The target is an (S)-ureidoglycine aminohydrolase cupin domain-containing protein from Alphaproteobacteria: MAAIRIRSGEAFDALGEGKPVPAPIGEPVSQVRSMSQTSASASTSRCGVWECTPGRWRRQVTQAEFCHFLEGDCVFQPDDGEPIAIAAGDIVYFPENSSGVWDIRSTSRKVFVLFDESRRA

The starting antibody Fv, with heavy (HC) and light (LC) chains each numbered sequentially: VH: QVQLVQSGAEVKKPGASVKVSCKASGYTFTRYRLNWMRQAPGQGLEWMGWIRSRSGSATYADKFQGRVTFTLDTSISTAYMELSRLRSDDTAVYYCARTMTFEDKSAGFKWGQGTLVTVSS VL: DVVMTQSPLSLPVTLGQPASISCRSSQSPLQSLTPLRVHWYLQKPGQSPQLLIYLNSIRDWGVPDRFSGSGSGTDFTLKISRVEAEDVGVYYCMQVSNSPRTFGQGTKLEIK

Here is the predicted structure of the unmutated complex.
Amino acid sequence: MAAIRIRSGEAFDALGEGKPVPAPIGEPVSQVRSMSQTSASASTSRCGVWECTPGRWRRQVTQAEFCHFLEGDCVFQPDDGEPIAIAAGDIVYFPENSSGVWDIRSTSRKVFVLFDESRRA
Amino acid sequence: QVQLVQSGAEVKKPGASVKVSCKASGYTFTRYRLNWMRQAPGQGLEWMGWIRSRSGSATYADKFQGRVTFTLDTSISTAYMELSRLRSDDTAVYYCARTMTFEDKSAGFKWGQGTLVTVSS
Amino acid sequence: DVVMTQSPLSLPVTLGQPASISCRSSQSPLQSLTPLRVHWYLQKPGQSPQLLIYLNSIRDWGVPDRFSGSGSGTDFTLKISRVEAEDVGVYYCMQVSNSPRTFGQGTKLEIK
Repeated sequence: MAAIRIRSGEAFDALGEGKPVPAPIGEPVSQVRSMSQTSASASTSRCGVWECTPGRWRRQVTQAEFCHFLEGDCVFQPDDGEPIAIAAGDIVYFPENSSGVWDIRSTSRKVFVLFDESRRA
Repeated sequence: QVQLVQSGAEVKKPGASVKVSCKASGYTFTRYRLNWMRQAPGQGLEWMGWIRSRSGSATYADKFQGRVTFTLDTSISTAYMELSRLRSDDTAVYYCARTMTFEDKSAGFKWGQGTLVTVSS
Repeated sequence: DVVMTQSPLSLPVTLGQPASISCRSSQSPLQSLTPLRVHWYLQKPGQSPQLLIYLNSIRDWGVPDRFSGSGSGTDFTLKISRVEAEDVGVYYCMQVSNSPRTFGQGTKLEIK
């Protein structure tokens, strides 16, 4: 199976219309535009680009996520931790089954990889 | 509507113990940490620790380590704080507070009404 | 433990004038790679504390824009551009980056 290359600028330019987030909290309702590619057939890993407009909403992703924010201003409030301020250039790692609420303060963009973590005995 | 209702005022002698209850309603109890704080008369706020409502895992401020215990009864959405070997300088109003969440419009802690514990001989 | 030191501890202000409250950390920025974060609370007379500003500078929902927070490293500031009668109470900073969480001593704001 071949490596996947995504030119992020071209990927963002090619994004279609936004969809409202599935679990919004109040107004405004964030709109998400994203593109992802699945790795080889035996893998559930996905990588891609993501853009989200301002709003608060509950994170729905249960896989582990490594991401790099390219622009924007947001805060992630984990259910069991302190809020995390995120700015352009920041790297964020979400362990598997991370739960919490996004506060997208300005339109934010990230590149990401979703993957499954190995379980330990 | 989120509410935290605490047990009533208590008068204790030095050397005794006190157990303060905090019954939560209006939100998913097991999703968020509960903090415990106290405020001596005419004094500032002091953080005592927190407990994860799902697991019962607690963290205590060093000053209280060995004297304070946080417990839960999740079947009735209630948290407890027990402080042992009471001294006169433990006289304070004790608060429970659900941690921040962006699921509320105002994200701040939701505080109980406070429980006055008076330690006097 | 990280000590948070507020100044002034007593702040009489003429109605309509600006107010400024300082909060300083005992922890050097060079002692930690994680930046210090503070929240600001107002405890009105007879009430529980209410959140004004979180993560140094973000206003909570419903907090008037005359309140602003700033600062980084070890020095943090809460400003009120024009004090109103409803602003009376005790203001606390709380650092949330280190265990245990610690509050400043409080700043009592009153109208003179």

All structures and binding outcomes here are computed predictions, not laboratory measurements.

Problem 1. HC M100D replaces a CDR-H3 methionine that rests on target P83. Is this variant at least as good as the starting design?

Solution. No, it is predicted to fall far short, with no reliable bound pose. Aspartate probably suits the nonpolar proline ring poorly. The starting design remains the best design so far, and only improvements are carried forward.

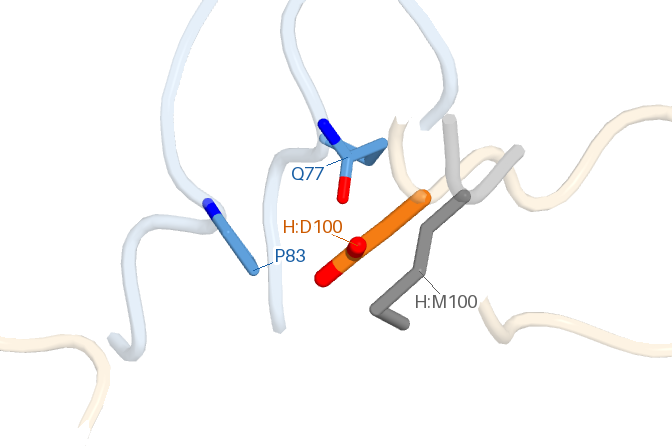
HC M100D near target Q77 and P83, with the old side chain gray, the new one orange and target residues blue. The close-ups each come from a single predicted structure, whose polar contacts are dashed; some don't hold up in repeat predictions, and the text doesn't count them.

Problem 2. HC M100S changes the same methionine, while HC F102A removes a CDR-H3 ring lying against target R56, V75, Q77, V101 and D103. Would binding be better or worse?

Solution. Worse, by prediction, and the pose is uncertain. Shrinking both side chains likely sacrifices nonpolar contact, though their effects cannot be separated.

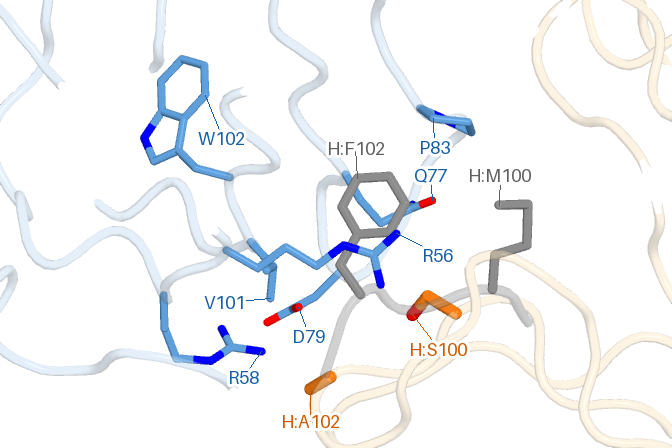
HC M100S and F102A, overlaid on the earlier pose, near target R56, Q77, P83 and V101.

Problem 3. Consider HC R31E with LC H39D. HC R31, in CDR-H1, touches target D79 and lies near like-charged target R58; LC H39, in CDR-L1, grazes target E82 and P83. Worth making?

Solution. Probably not; binding is predicted to fall sharply. No dependable pose emerges. Both new carboxylates may be repelled by the target's acidic D79–E82 loop.

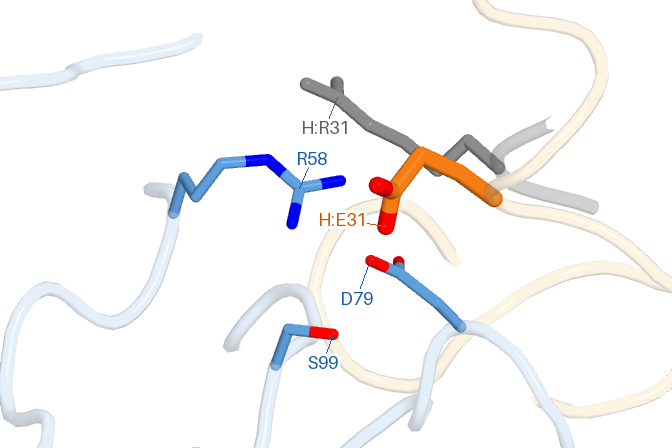
HC R31E, overlaid on the earlier pose, near target R58 and D79.

Problem 4. HC R33Y replaces a CDR-H1 arginine hydrogen-bonded to the backbone of target D80. HC E103Y replaces a CDR-H3 glutamate that pairs with target R58 and touches target V101. Would this variant improve the binder?

Solution. No, a large setback is predicted, without a settled pose. Losing the salt bridge to target R58 is one plausible cause, and fitting in two bulky rings is another.

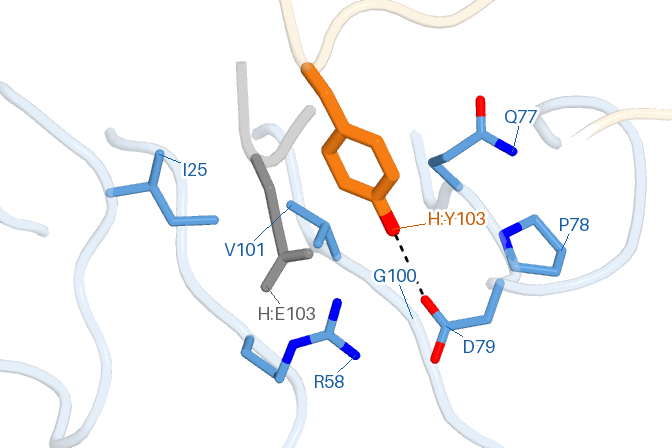
HC E103Y near target I25, R58 and V101.

Problem 5. HC Y32F alters a CDR-H1 tyrosine that skims target R58 and D79, and HC R33G removes the side chain holding target D80. What happens to affinity?

Solution. Predicted affinity stays about the same, so neither mutation is kept. HC F32 leans on target D79, while HC G33 hardly reaches the target. New contacts may compensate: HC W50 meets target D80, and LC H39 hydrogen-bonds to target E82.

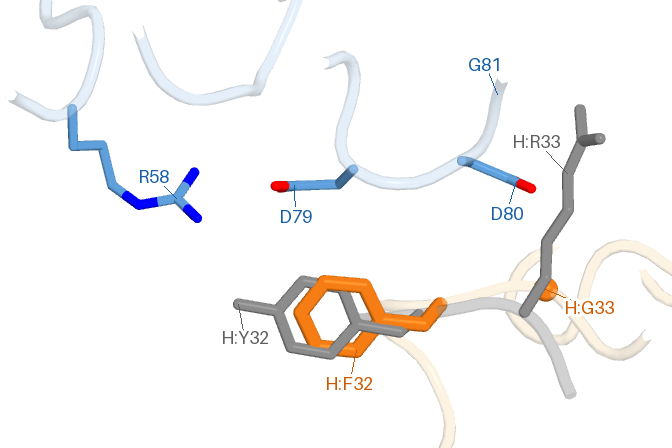
HC Y32F and R33G near target R58, D79 and D80.

Problem 6. HC F102L puts leucine where the ring covers target R56, V75, Q77, V101 and D103. Is this a gain, a loss or neutral for binding?

Solution. A large predicted gain, and the mutation is kept. Leucine retains those contacts except target D103, and its backbone hydrogen-bonds to target R56 and Q77. LC R37 also gains a bond to the backbone of target P83. A smaller hydrophobic side chain may let CDR-H3 settle closer.

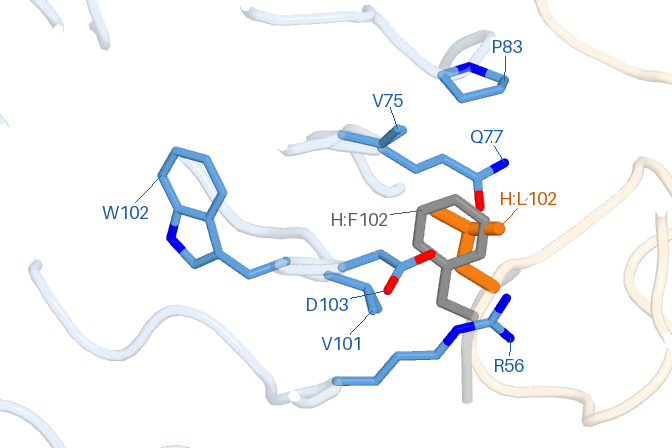
HC F102L near target R56, V75, Q77 and V101.

Problem 7. HC D104M comes with LC Y54N. Both original residues hydrogen-bond to target R56, HC D104 through its CDR-H3 backbone and LC Y54 from the framework. Does the variant at least match the best design so far?

Solution. No, predicted binding falls far below it, and the pose is unreliable. Asparagine may be too short to replace tyrosine, or methionine may unsettle CDR-H3.

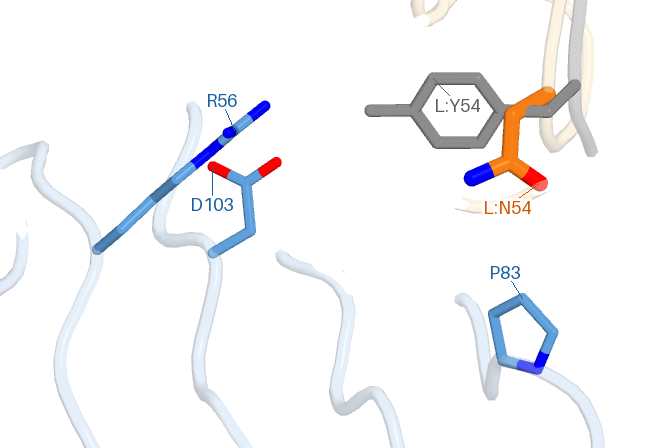
LC Y54N near target R56, P83 and D103.

Problem 8. LC R37N shortens a CDR-L1 arginine bonded to the backbone of target E82 and P83. LC V96R replaces a CDR-L3 valine touching target E82. Would binding be better or worse?

Solution. Worse, according to the prediction. LC R96 forms a salt bridge with target E82, but LC N37 makes no lasting contact, and HC M100 and L102 lose backbone bonds to target Q77. The lost hydrogen bonds apparently outweigh the new charge pair.

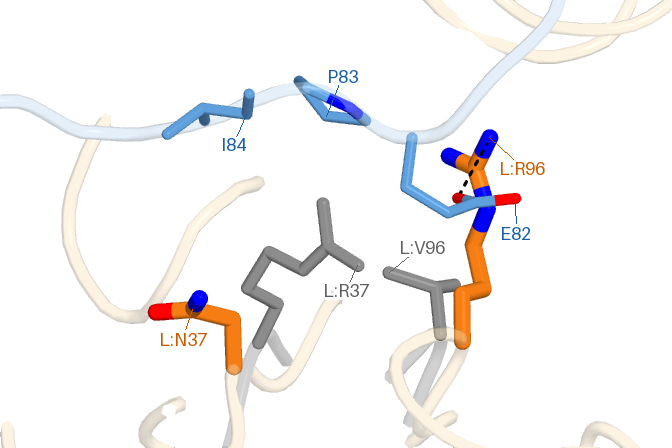
LC R37N and V96R near target E82 and P83.

Problem 9. Consider LC I58Y and W61R in CDR-L2, where the isoleucine touches target R105 and the tryptophan has no consistent partner. Worth making?

Solution. Probably, yes. A gain in binding is predicted, and both are kept. LC Y58 hydrogen-bonds to target D73 and lies against target V75 and R105. LC R61 bonds to the backbone of target I25 and E27, despite touching like-charged target R56. Nearby, LC Y54 gains a bond to target D103. The wider light-chain footprint likely helps, though neither mutation is tested alone.

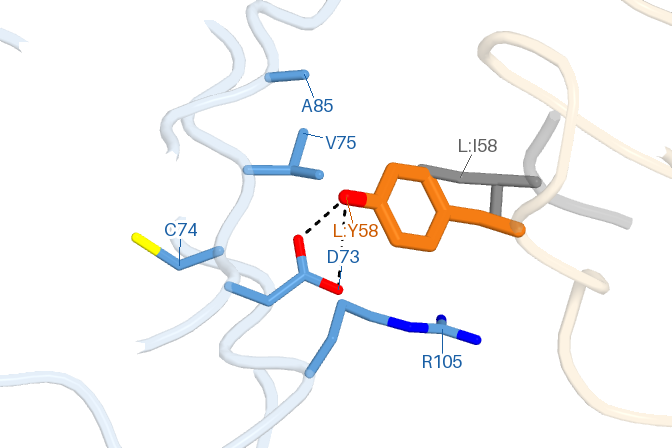
LC I58Y near target D73, V75 and R105.

Problem 10. HC Y32A and R33S shrink a tyrosine at the fringe of target R58, D79 and D80 and an arginine now salt-bridged to target D80. Would switching to this variant help?

Solution. No, a major setback is predicted, with no trustworthy pose. Losing HC R33 is tolerated in Problem 5, so the difference may lie in its newer salt bridge or in also losing the neighboring ring.

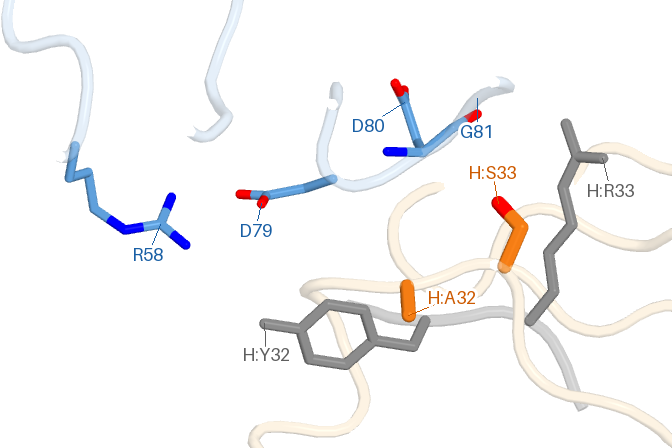
HC Y32A and R33S near target R58, D79 and D80.

Problem 11. LC D60W replaces a CDR-L2 aspartate that forms a salt bridge with target R56. What does that do to affinity?

Solution. It greatly reduces predicted affinity. Tryptophan finds no stable partner, HC L102 stops packing against target R56, and LC Y54 loses target V75 and D103. Contacts appear elsewhere, but they seem unable to replace a charge pair that may hold target R56 in place.

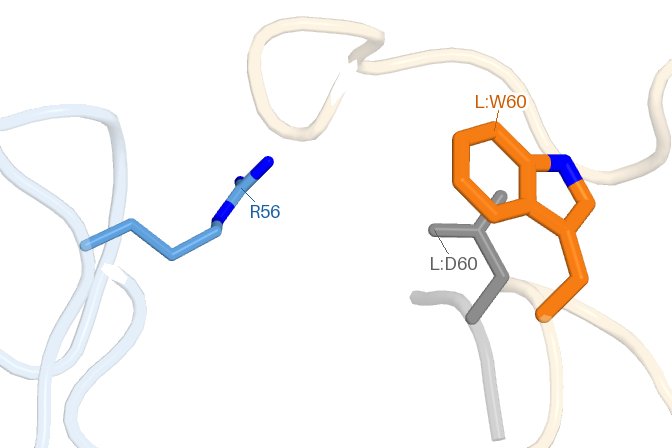
LC D60W near target R56.

Problem 12. HC S53P changes a CDR-H2 serine with no regular target contact. LC R61W removes the arginine that meets target I25, E27 and R56. Gain, loss or neutral?

Solution. A predicted loss. HC P53 stays out of contact, and LC W61 only rests on target G26. Losing the arginine's bonds to the target backbone is the likely cost, although proline could also distort CDR-H2.

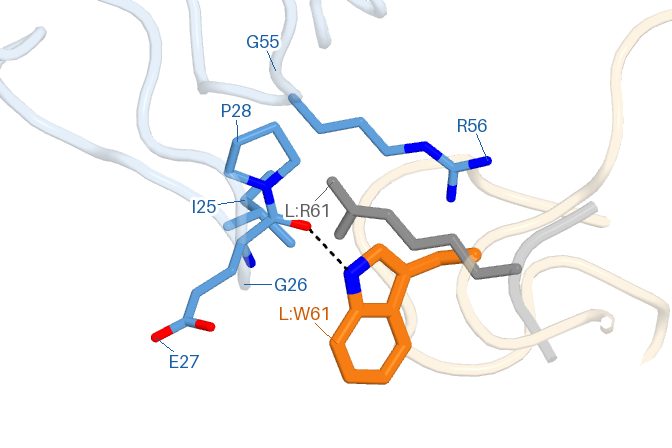
LC R61W near target I25, G26, E27 and R56.

Problem 13. HC L102F restores the ring where leucine meets target R56, Q77 and V101. HC E103D shortens the glutamate that pairs with target R58 and touches target I25 and V101. Does this variant equal or beat the best design so far?

Solution. No, it is predicted to bind far worse. HC F102 packs broadly but lacks leucine's backbone bonds. HC D103 keeps the salt bridge, yet loses its packing and sits near like-charged target D79. HC M100 also loses its bond to target Q77. Together, the mutations may shift CDR-H3 unfavorably.

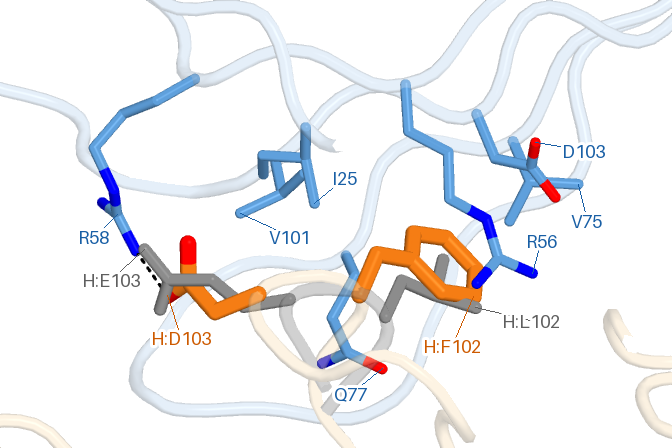
HC L102F and E103D near target R56, R58, Q77 and V101.

Problem 14. HC Y32F removes the hydroxyl from a tyrosine brushing target R58, D79 and D80, while LC R61W replaces the arginine bonded to target I25 and E27. Better or worse?

Solution. Predicted binding is much worse. HC F32 only grazes target D80, LC W61 has no steady partner, and HC R52 loses packing against target D80. Losing LC R61 is the suspect shared with Problem 12, but the contacts do not clearly explain the steeper drop.

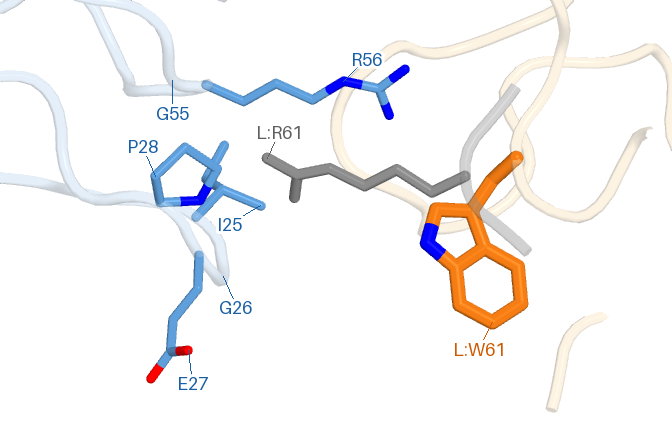
LC R61W beside target I25, E27, P28 and R56.

Problem 15. Consider HC R33G with E103I, replacing the salt-bridge partners of target D80 and R58, respectively. Worth making?

Solution. Probably not; a steep fall in binding is predicted, and no convincing pose remains. Since HC R33G is tolerated in Problem 5, suspicion leans toward the lost glutamate, though the surrounding design has changed.

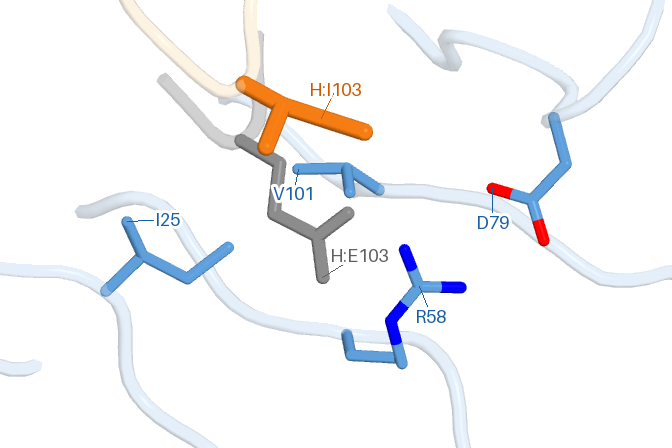
HC E103I near target I25, R58 and V101.

Problem 16. HC T99M lengthens a CDR-H3 residue that scarcely reaches target E82, and HC L102F replaces the leucine against target R56, Q77 and V101. Would this variant improve on the best design so far?

Solution. Yes, an improvement is predicted, and both are kept. HC M99 lies against target D80 and G81, while HC R31 and R33 gain backbone bonds to target D80. HC F102 keeps the backbone bond to target Q77 and adds target V75, P83 and D103. Compared with Problems 6 and 13, this suggests that the ring's value depends on its neighbors.

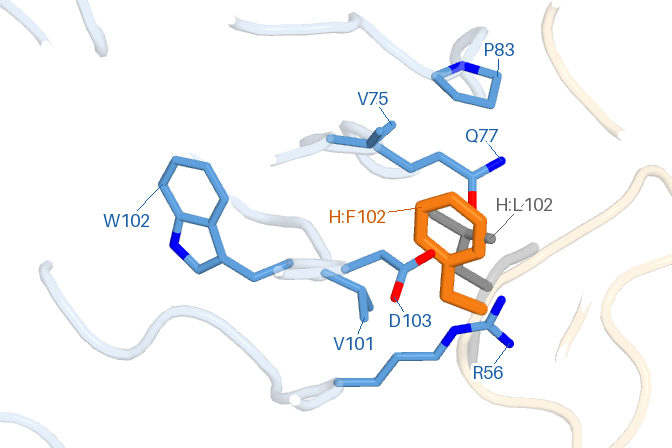
HC L102F near target R56, V75, Q77, P83 and V101.

The best design overall carries HC T99M, LC I58Y and LC W61R, and is predicted to bind far better than the start: VH: QVQLVQSGAEVKKPGASVKVSCKASGYTFTRYRLNWMRQAPGQGLEWMGWIRSRSGSATYADKFQGRVTFTLDTSISTAYMELSRLRSDDTAVYYCARMMTFEDKSAGFKWGQGTLVTVSS VL: DVVMTQSPLSLPVTLGQPASISCRSSQSPLQSLTPLRVHWYLQKPGQSPQLLIYLNSYRDRGVPDRFSGSGSGTDFTLKISRVEAEDVGVYYCMQVSNSPRTFGQGTKLEIK

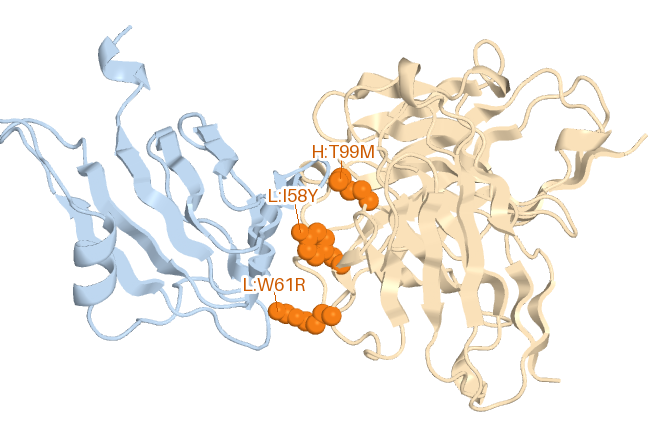
The final complex, with the target pale blue, the binder pale orange and side chains that differ from the start as orange spheres.

The predictions favor matching this target's charges. Its acidic loop takes arginines, HC R33 and R52 at target D80 and LC R101 at target E82. Its arginines take acids, HC E103 at target R58 and LC D60 at target R56.

In CDR-H3, they favor hydrophobic side chains: HC M100 on target P83, and at HC 102 either leucine or, alongside HC M99, phenylalanine, with backbone bonds to target Q77. In the light chain, they favor long hydrogen-bonding side chains, with LC Y54, Y58 and R61 reaching target D103, D73 and the I25 backbone, respectively.

They disfavor new acids facing the acidic loop and tryptophan at LC 60. On the evidence of paired mutations, they also disfavor shrinking HC 100 and 102 together, or replacing HC E103 or LC R61.